The binder covers a patch of β-strands and an adjoining loop on a bacterial addiction module toxin of the RelE/StbE family, a surface that mixes aromatic, aliphatic and charged side chains. It is a helical minibinder of 63 residues.

Target sequence: MRIIAKKTLREFWEIHADCEEQLKAWYRETEKSNFQSINQLKESYPSASILKENRIFYNIKGNTYRLIVKFNFEFQIGWIRFIGTHSEYDKINANEI

Starting binder sequence: SSEKSKVMRIIEFLLELGKDEKAEAVLEVLEKDREKRRELIEALEDGDFEKIVKIIEEFMEES

This is the structural model for those sequences.
Amino acid sequence: MRIIAKKTLREFWEIHADCEEQLKAWYRETEKSNFQSINQLKESYPSASILKENRIFYNIKGNTYRLIVKFNFEFQIGWIRFIGTHSEYDKINANEI
Amino acid sequence: SSEKSKVMRIIEFLLELGKDEKAEAVLEVLEKDREKRRELIEALEDGDFEKIVKIIEEFMEES
């Protein structure tokens, strides 16, 4: 599926180098995937949390970083809505971004 | 279906132009706005690119 955008992740890991390997691995695995539903995605990422409107919450580097992606399974697109620290996450409304 | 293929071609074209917000708006119209969805599908079937862009821009202005 197409992930929009790798640049968002790259800019983040250039600042937070300790998540670079996990974000790159997540990006490669997800880009190569063809998940057709939230349920299929959760089978591959059991620790991911399901949010509203096809949003998925991922923990990166344990609980240090949080990634939110909105998926459109019909068109095989994922939109990166948020990547940040735990404290940055607490300042947003994850269901509305 | 040919509708999905046409939708995907428009999204890819907009992404190639760096119009990421418009590309996302195409999908949001299809998911959230019943009237503009119908108009967008008709414009896609007609191959009317100018109308497609107008529908998307109106949606973005209203949100």
């Amino acid at each position: 599926m197409r992930i929009i955008a790798k640049k968002t992740l790259r800019e983040f890991w250039e600042i937070h180098a300790d998540c670079e390997e996990q974000l790159k691995a997540w990006y490669r695995e997800t880009e190569k995937s063809n998940f057709q539903s939230i349920n299929q995605l959760k089978e591959s990422y059991p620790s991911a949390s399901i949010l509203k409107e096809n949003r998925i919450f991922y923990n990166i580097k344990g609980n240090t970083y949080r990634l939110i992606v909105k998926f459109n399974f019909e068109f095989q697109i994922g939109w990166i809505r948020f990547i940040g620290t735990h404290s940055e996450y607490d300042k947003i409304n994850a269901n509305e971004i | 279906s040919s509708e999905k293929s046409k939708v995907m071609r428009i999204i890819e074209f907009l992404l190639e132009l760096g119009k990421d917000e418009k590309a996302e708006a195409v999908l949001e119209v299809l998911e959230k706005d019943r009237e503009k969805r119908r108009e967008l599908i008709e414009a896609l079937e007609d191959g009317d690119f100018e109308k497609i862009v107008k529908i998307i821009e109106e949606f973005m202005e209203e949100s």

All structures and outcomes here are computed rather than measured, so real binding may differ. Each candidate makes one or more replacements in the reference, the best binder so far.

## Candidate 1

Leu27 lies in helix 2 of the starting binder, which has no reliable placement on the target. Which way does Leu27Phe shift predicted affinity?

Result: Sharply upward, and this candidate becomes the reference. The binder now docks, with Phe27 against the target's Lys70, Asn72, Ile77 and Trp79. The broad ring probably fills this site better than leucine, providing an anchor.

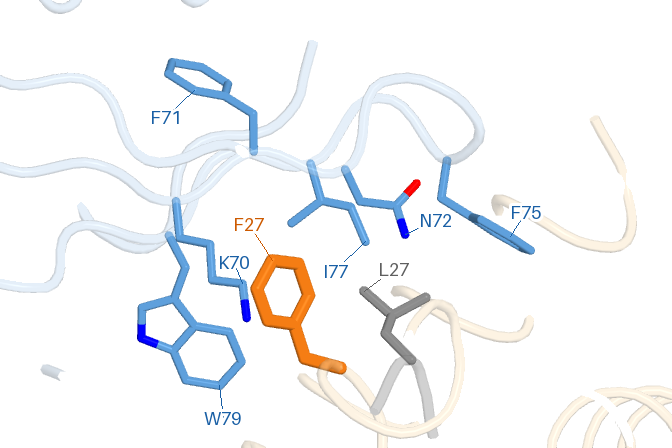
Leu27Phe, with the old side chain gray and the new one orange, near target Lys70, Asn72, Ile77 and Trp79 in blue. Here and below, any dashes link polar atoms that lie close in one sampled model; the text goes by what most predictions agree on, which may be fewer bonds.

## Candidate 2

Binder Glu12, in helix 1, forms a salt bridge with target Arg2. Would Glu12Asp loosen the modelled grip?

Result: Yes, greatly. Asp12 keeps the bridge, but the binder shifts, gaining some contacts while its Met8 leaves target Ile4 and its Ile11 leaves target Trp79. Holding the bridge with a shorter side chain may disturb that packing.

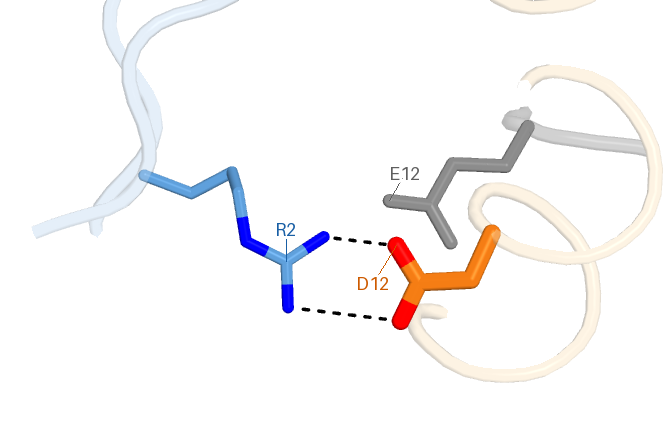
Glu12Asp beside target Arg2.

## Candidate 3

Glu12Ala removes the acid that pairs with target Arg2. Is this a better predicted binder than the reference?

Result: No, it is expected to be far poorer. Ala12 makes no lasting contact with the target. Since alanine suits helices well, the missing interaction is a likelier cause than a weakened helix.

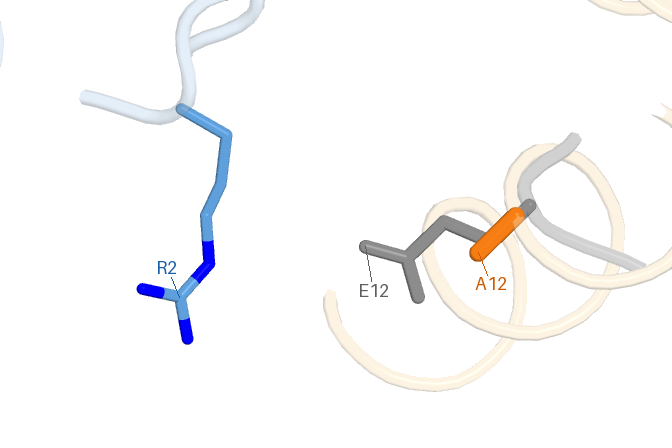
Glu12Ala beside target Arg2.

## Candidate 4

Binder Lys32, in helix 2, pairs with target Glu53 but also lies near the target's positive Lys70. In which direction does Lys32Arg move computed affinity?

Result: Downward. Arg32 keeps both the attraction and the repulsion, while binder Leu15 loses touch with target Trp79. The local contacts do not explain the decline.

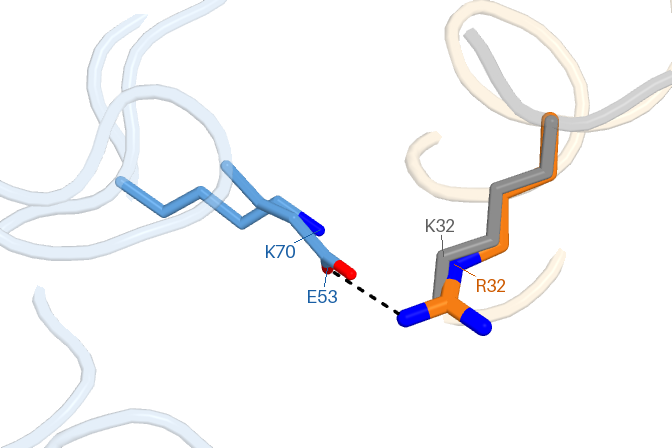
Lys32Arg with target Glu53 and Lys70.

## Candidate 5

Binder Lys4, in helix 1, hydrogen-bonds to the backbone of target Glu74 and rests on target Phe75. Would a Lys4Thr variant be expected to lose grip?

Result: No, its predicted grip tightens, and it becomes the reference. Thr4 bonds to the backbone of target Phe75 and touches target Ile77. Binder Ile11 reaches target Ile4, though binder Glu12 loses its salt bridge. The added nonpolar contact may outweigh that loss.

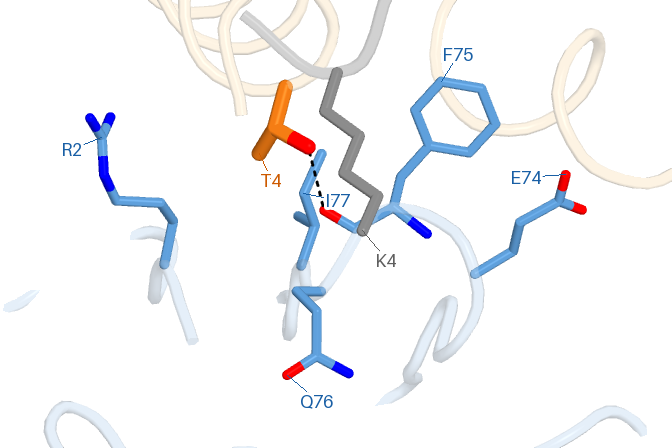
Lys4Thr near target Glu74, Phe75 and Ile77.

## Candidate 6

In binder helix 2, Glu24 lies against target Trp79 and pairs with target Arg81, while Glu31 pairs with target Lys70. Does Glu24Lys/Glu31Trp make a better predicted binder?

Result: No, a much poorer one, with no dependable docking. Both acids disappear, and a positive charge would face target Arg81. That mismatch plausibly hurts, but the two replacements cannot be judged separately.

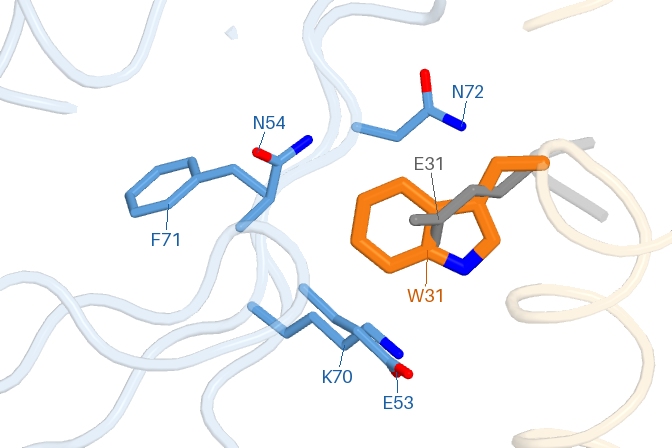
Glu31Trp near target Glu53, Lys70 and Asn72.

## Candidate 7

With Thr4 in the reference, binder Glu12 has no stable target contact. Which way does Glu12Asp shift predicted affinity in this setting?

Result: Steeply downward. Asp12 only grazes target Arg2, and binder Leu15 comes away from target Trp79. No salt bridge is lost, so the contacts explain little; aspartate's weaker preference for helices may contribute here.

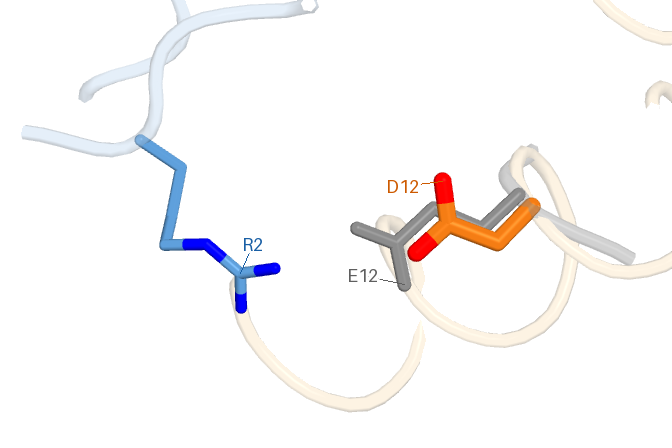
Glu12Asp and target Arg2.

## Candidate 8

Binder Val7, in helix 1, sits against target Ile77. Would Val7Lys weaken the modelled hold?

Result: Yes, severely, and the binder can no longer be placed with confidence. Lysine probably brings a charge into a close nonpolar contact, where shedding its surrounding water is costly.

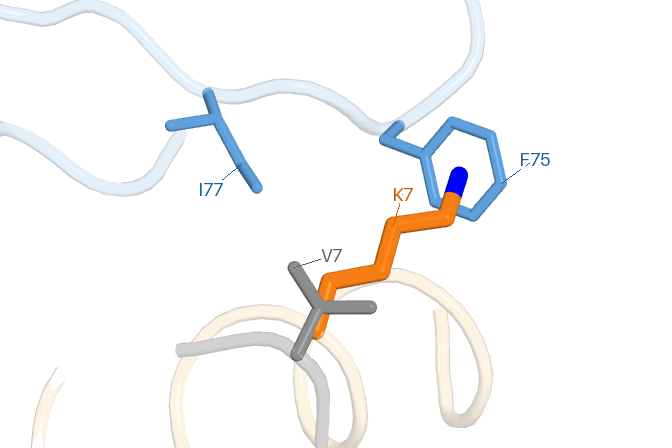
Val7Lys, overlaid on the reference pose, with target Phe75 and Ile77.

## Candidate 9

Binder Glu31 pairs with target Lys70, and binder Arg37, in helix 3, pairs with target Glu74 while leaning on target Phe75. Is Glu31Tyr/Arg37His expected to bind better than the reference?

Result: No, predicted binding is far worse, with no settled placement. Neither new side chain is likely to preserve its predecessor's salt bridge, although this pair alone cannot show which loss matters more.

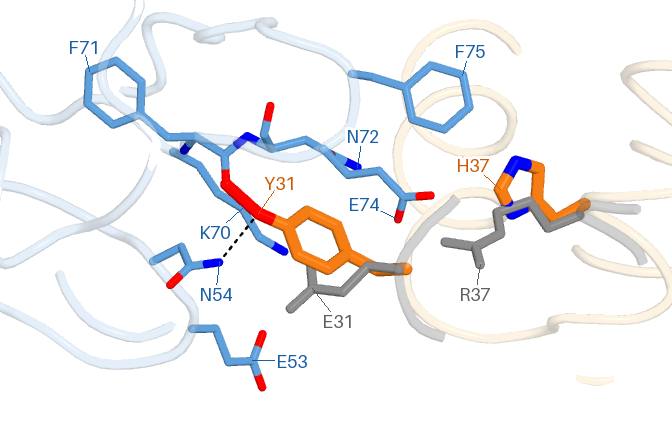
Glu31Tyr/Arg37His near target Lys70, Glu74 and Phe75.

## Candidate 10

In binder helix 1, Ser5 hydrogen-bonds to target Arg2 and Leu15 touches target Trp79. Where does Ser5Glu/Leu15Lys take computed affinity?

Result: Far downward. Glu5 gains a salt bridge to target Arg2, and Lys15 lies along target Ile4 and Trp79, while binder Lys32 loses its bridge to target Glu53. A charge on that nonpolar patch may cost more than the new bridge repays, but neither replacement is tested alone.

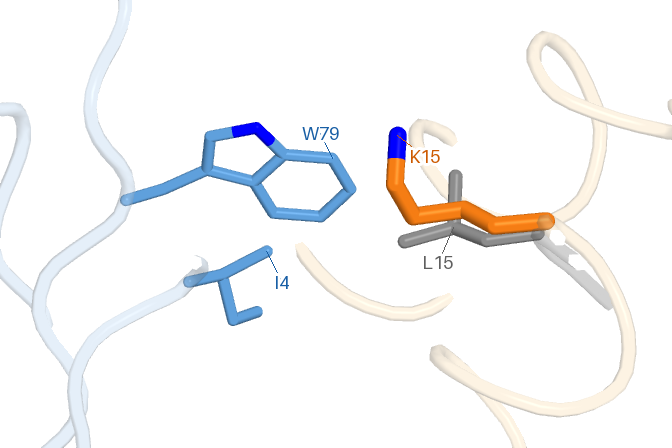
Leu15Lys with target Ile4 and Trp79.

## Candidate 11

Glu31Tyr alone replaces the binder's acidic partner for target Lys70. Would the predicted grip slacken?

Result: Yes, it loosens in the model. Tyr31 meets target Phe75 instead, and the binder shifts, with its Thr4 losing a backbone hydrogen bond and its contact with target Ile77. The salt bridge probably helps align the binder.

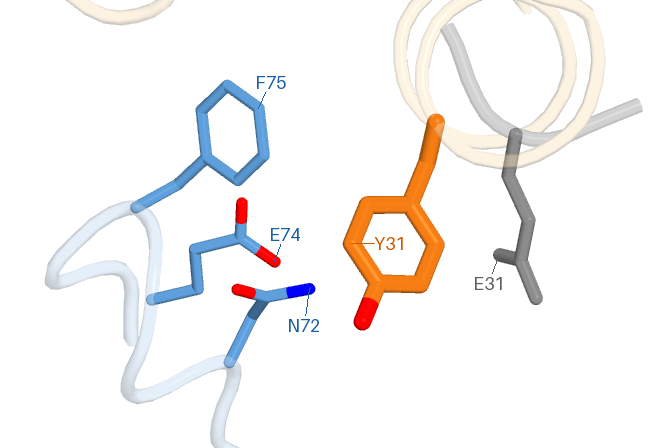
Glu31Tyr near target Asn72, Glu74 and Phe75, with the reference overlaid on the candidate's pose.

## Candidate 12

Glu31Gln keeps roughly the shape of the side chain that pairs with target Lys70, but makes it neutral. Is the predicted binder better?

Result: No, it is much poorer. Gln31 also settles against target Phe75, and a shift costs binder Thr4 the same contacts. Charge therefore seems to matter at position 31, though the contacts leave unclear why glutamine fares worse than tyrosine.

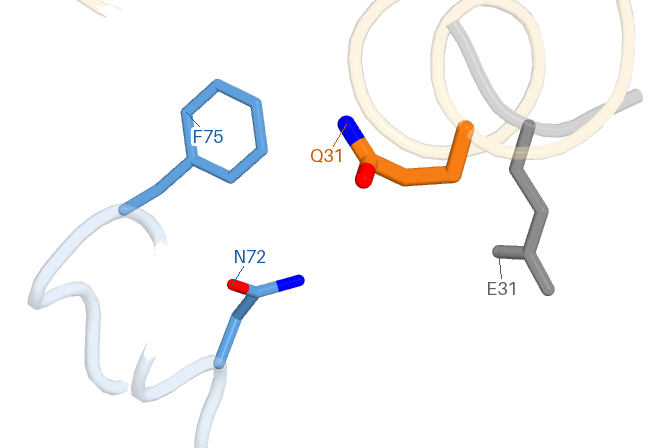
Glu31Gln near target Asn72 and Phe75, with the reference overlaid on the candidate's pose.

## Candidate 13

Binder Thr4 bonds to the backbone of target Phe75 and touches target Ile77. One helical turn along, Met8 rests on target Arg2, Ile4 and Ile77. Which way does Thr4Lys/Met8Gln shift predicted affinity?

Result: Upward, and this candidate becomes the reference. Lys4 touches target Phe75. Gln8 stays against target Arg2 and Ile77 and adds hydrogen bonds to the target backbone at Phe75 and Gln76. Binder Glu12 regains its bridge to target Arg2, while binder Lys32 loses both its attraction and its repulsion.

Restoring Lys4 leaves Met8Gln as the only difference from candidate 1, which the Thr4 design already surpasses. This points to glutamine, probably because its amide can bond to backbone groups as methionine cannot.

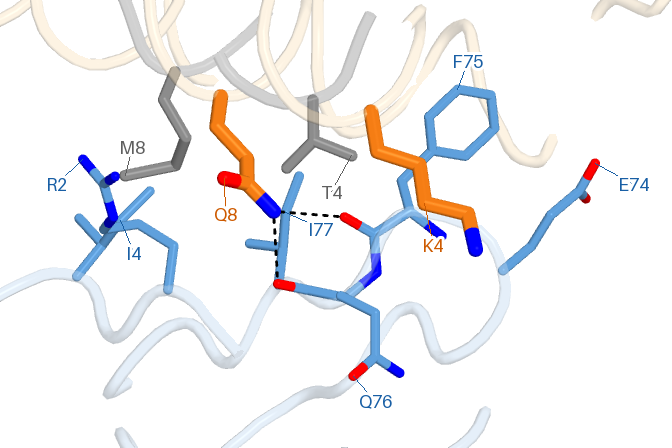
Thr4Lys/Met8Gln near target Arg2, Phe75, Gln76 and Ile77.

## Candidate 14

Binder Glu24 rests on target Trp79 and pairs with target Arg81. Would Glu24Asp be expected to lose grip?

Result: Yes, the predicted loss is large. Asp24 keeps both interactions and some contacts appear elsewhere, but binder Ile11 leaves target Trp79. The shorter acid may disturb packing around that ring, although the contacts hardly account for so large a drop.

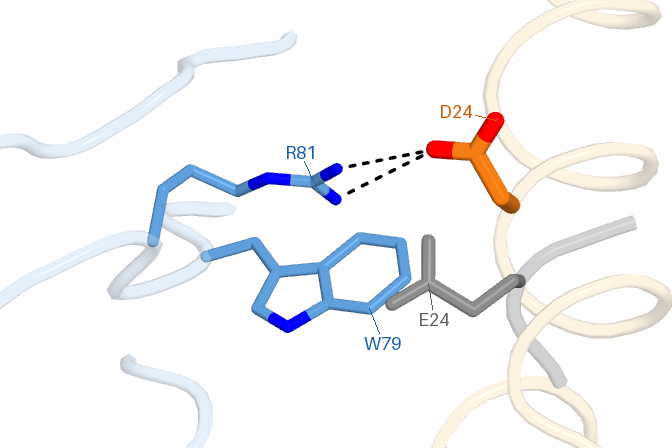
Glu24Asp with target Trp79 and Arg81.

## Candidate 15

Binder Leu30, in helix 2, and Arg37 both touch target Phe75, and Arg37 also pairs with target Glu74. Does Leu30Gly/Arg37Ser improve on the reference's predicted binding?

Result: No, it falls far short, with no reliable docking. The small residues probably uncover target Phe75 and forfeit the salt bridge, and glycine may also weaken the helix. These effects cannot be separated here.

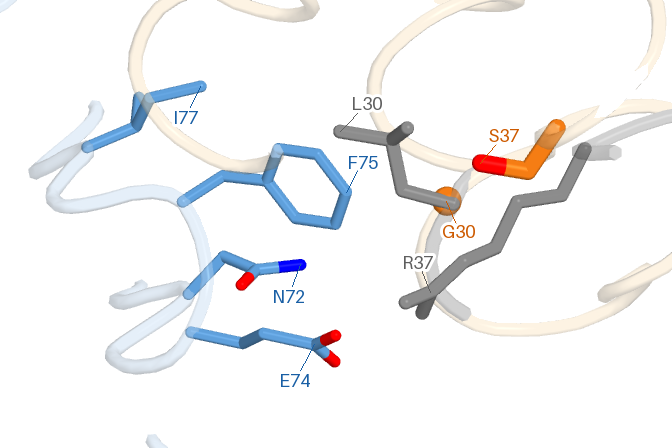
Leu30Gly/Arg37Ser, overlaid on the reference pose, with target Glu74 and Phe75.

## Candidate 16

Binder Gln8 touches target Arg2 and Ile77 and bonds to the target backbone, while binder Glu12 pairs with that same arginine. How does swapping amide and acid, in Gln8Glu/Glu12Gln, move computed affinity?

Result: Sharply downward. Glu8 takes over the salt bridge and Gln12 hydrogen-bonds to target Arg2, but position 8 loses its backbone bonds and its contact with target Ile77. Glutamate's lack of a hydrogen-bond donor may be responsible, though either replacement could contribute.

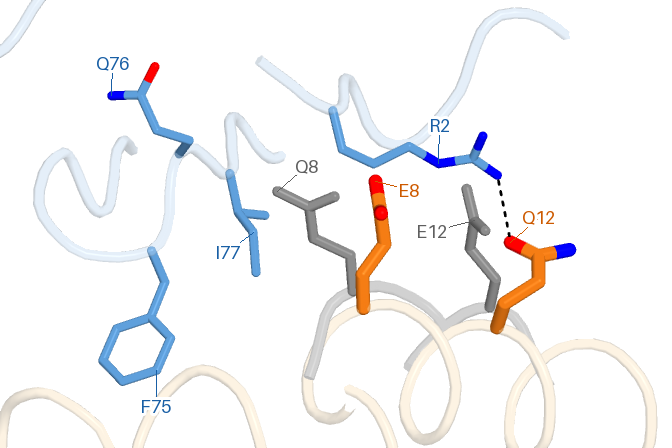
Gln8Glu/Glu12Gln near target Arg2, Phe75, Gln76 and Ile77.

## Candidate 17

Binder Gln8 bonds to the target backbone at Phe75 and Gln76, and binder Leu30 rests on target Phe75. Would Gln8Ile/Leu30Val relax the modelled grip?

Result: Yes, it weakens. Ile8 still touches target Arg2 and Ile77 but cannot make the side-chain hydrogen bonds. Val30 stays on target Phe75, while binder Ile41 loses contact with it. Missing bonds, thinner packing or both could explain the decline.

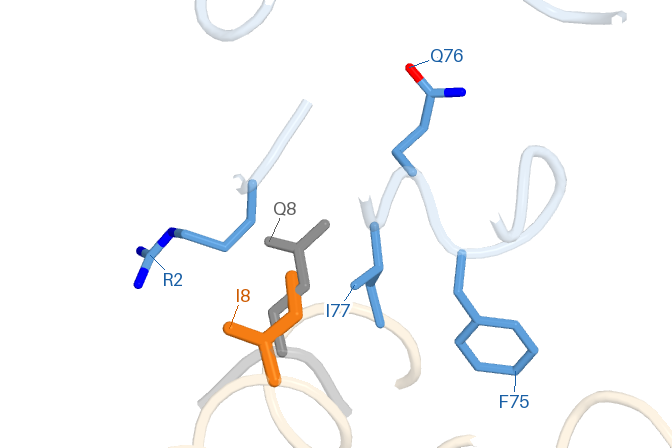
Gln8Ile near target Arg2, Phe75, Gln76 and Ile77.

## Candidate 18

Binder Ala23, in helix 2, just brushes target Trp79, and binder Ile41, in helix 3, lies against target Phe75. Is Ala23Leu/Ile41Arg a better predicted binder than the reference?

Result: No, it is far poorer and finds no convincing placement. Leucine may crowd target Trp79, or arginine may bury a charge beside target Phe75; neither is tested separately.

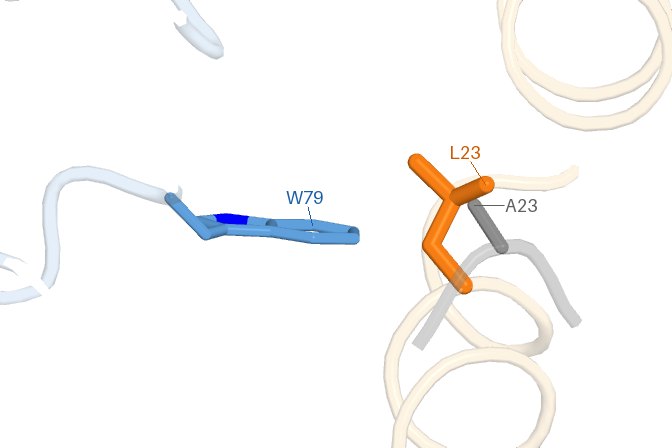
Ala23Leu, overlaid on the reference pose, with target Trp79.

## Candidate 19

Binder Ile11, in helix 1, nestles against target Trp79. In which direction does Ile11Trp shift predicted affinity?

Result: Steeply downward, and the binder's position becomes uncertain. Tryptophan is also hydrophobic, so its bulk is the likely problem in a space that isoleucine already fills.

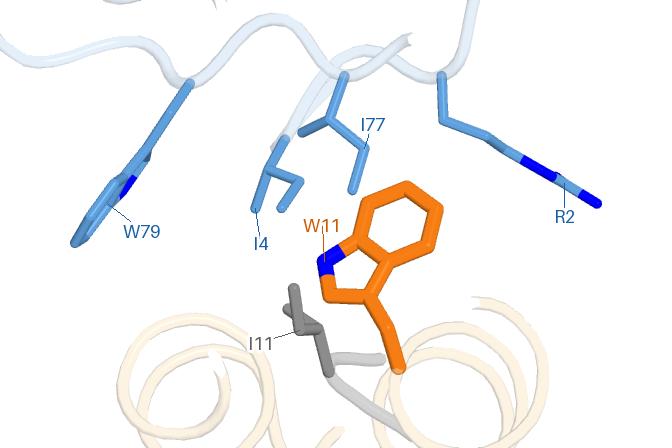
Ile11Trp near target Ile4, Ile77 and Trp79.

## What the target wants

The best design overall is candidate 13, which differs from the start by Met8Gln/Leu27Phe. It is predicted to bind far better than the starting binder, through a confidently modelled interface.

Final binder sequence: SSEKSKVQRIIEFLLELGKDEKAEAVFEVLEKDREKRRELIEALEDGDFEKIVKIIEEFMEES

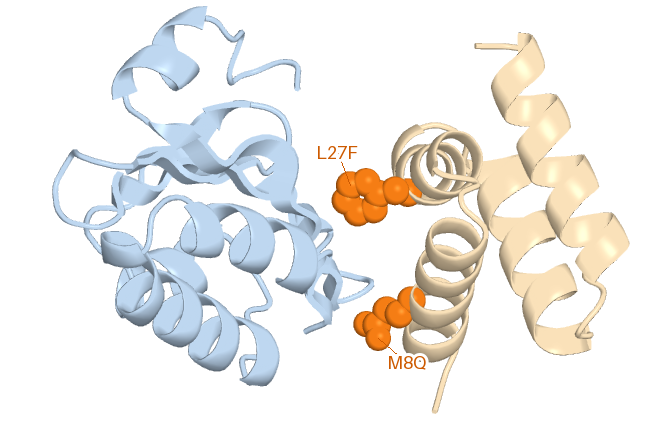
The final complex, with the target pale blue, the binder pale orange and the side chains changed by Met8Gln/Leu27Phe as orange spheres.

The predictions favor phenylalanine at binder position 27, seated among target Lys70, Asn72, Ile77 and Trp79, and glutamine at position 8, bonded to the target backbone. Around these they favor moderately sized nonpolar side chains: binder Ile11 and Leu15 on target Trp79, and binder Val7, Leu30 and Ile41 on target Phe75.

Complementary charges complete the modelled interface. Binder Glu12, Glu24 and Glu31 meet target Arg2, Arg81 and Lys70 respectively, and binder Arg37 meets target Glu74. Support for binder positions 15, 30, 37 and 41 is less direct, since they change only in paired replacements.

The predictions argue against shortening the binder's Glu12 or Glu24 to aspartate, removing the acid at position 12 or 31, placing lysine at position 7, or enlarging position 11 to tryptophan. On this surface, a side chain appears to need suitable length and shape as well as suitable charge.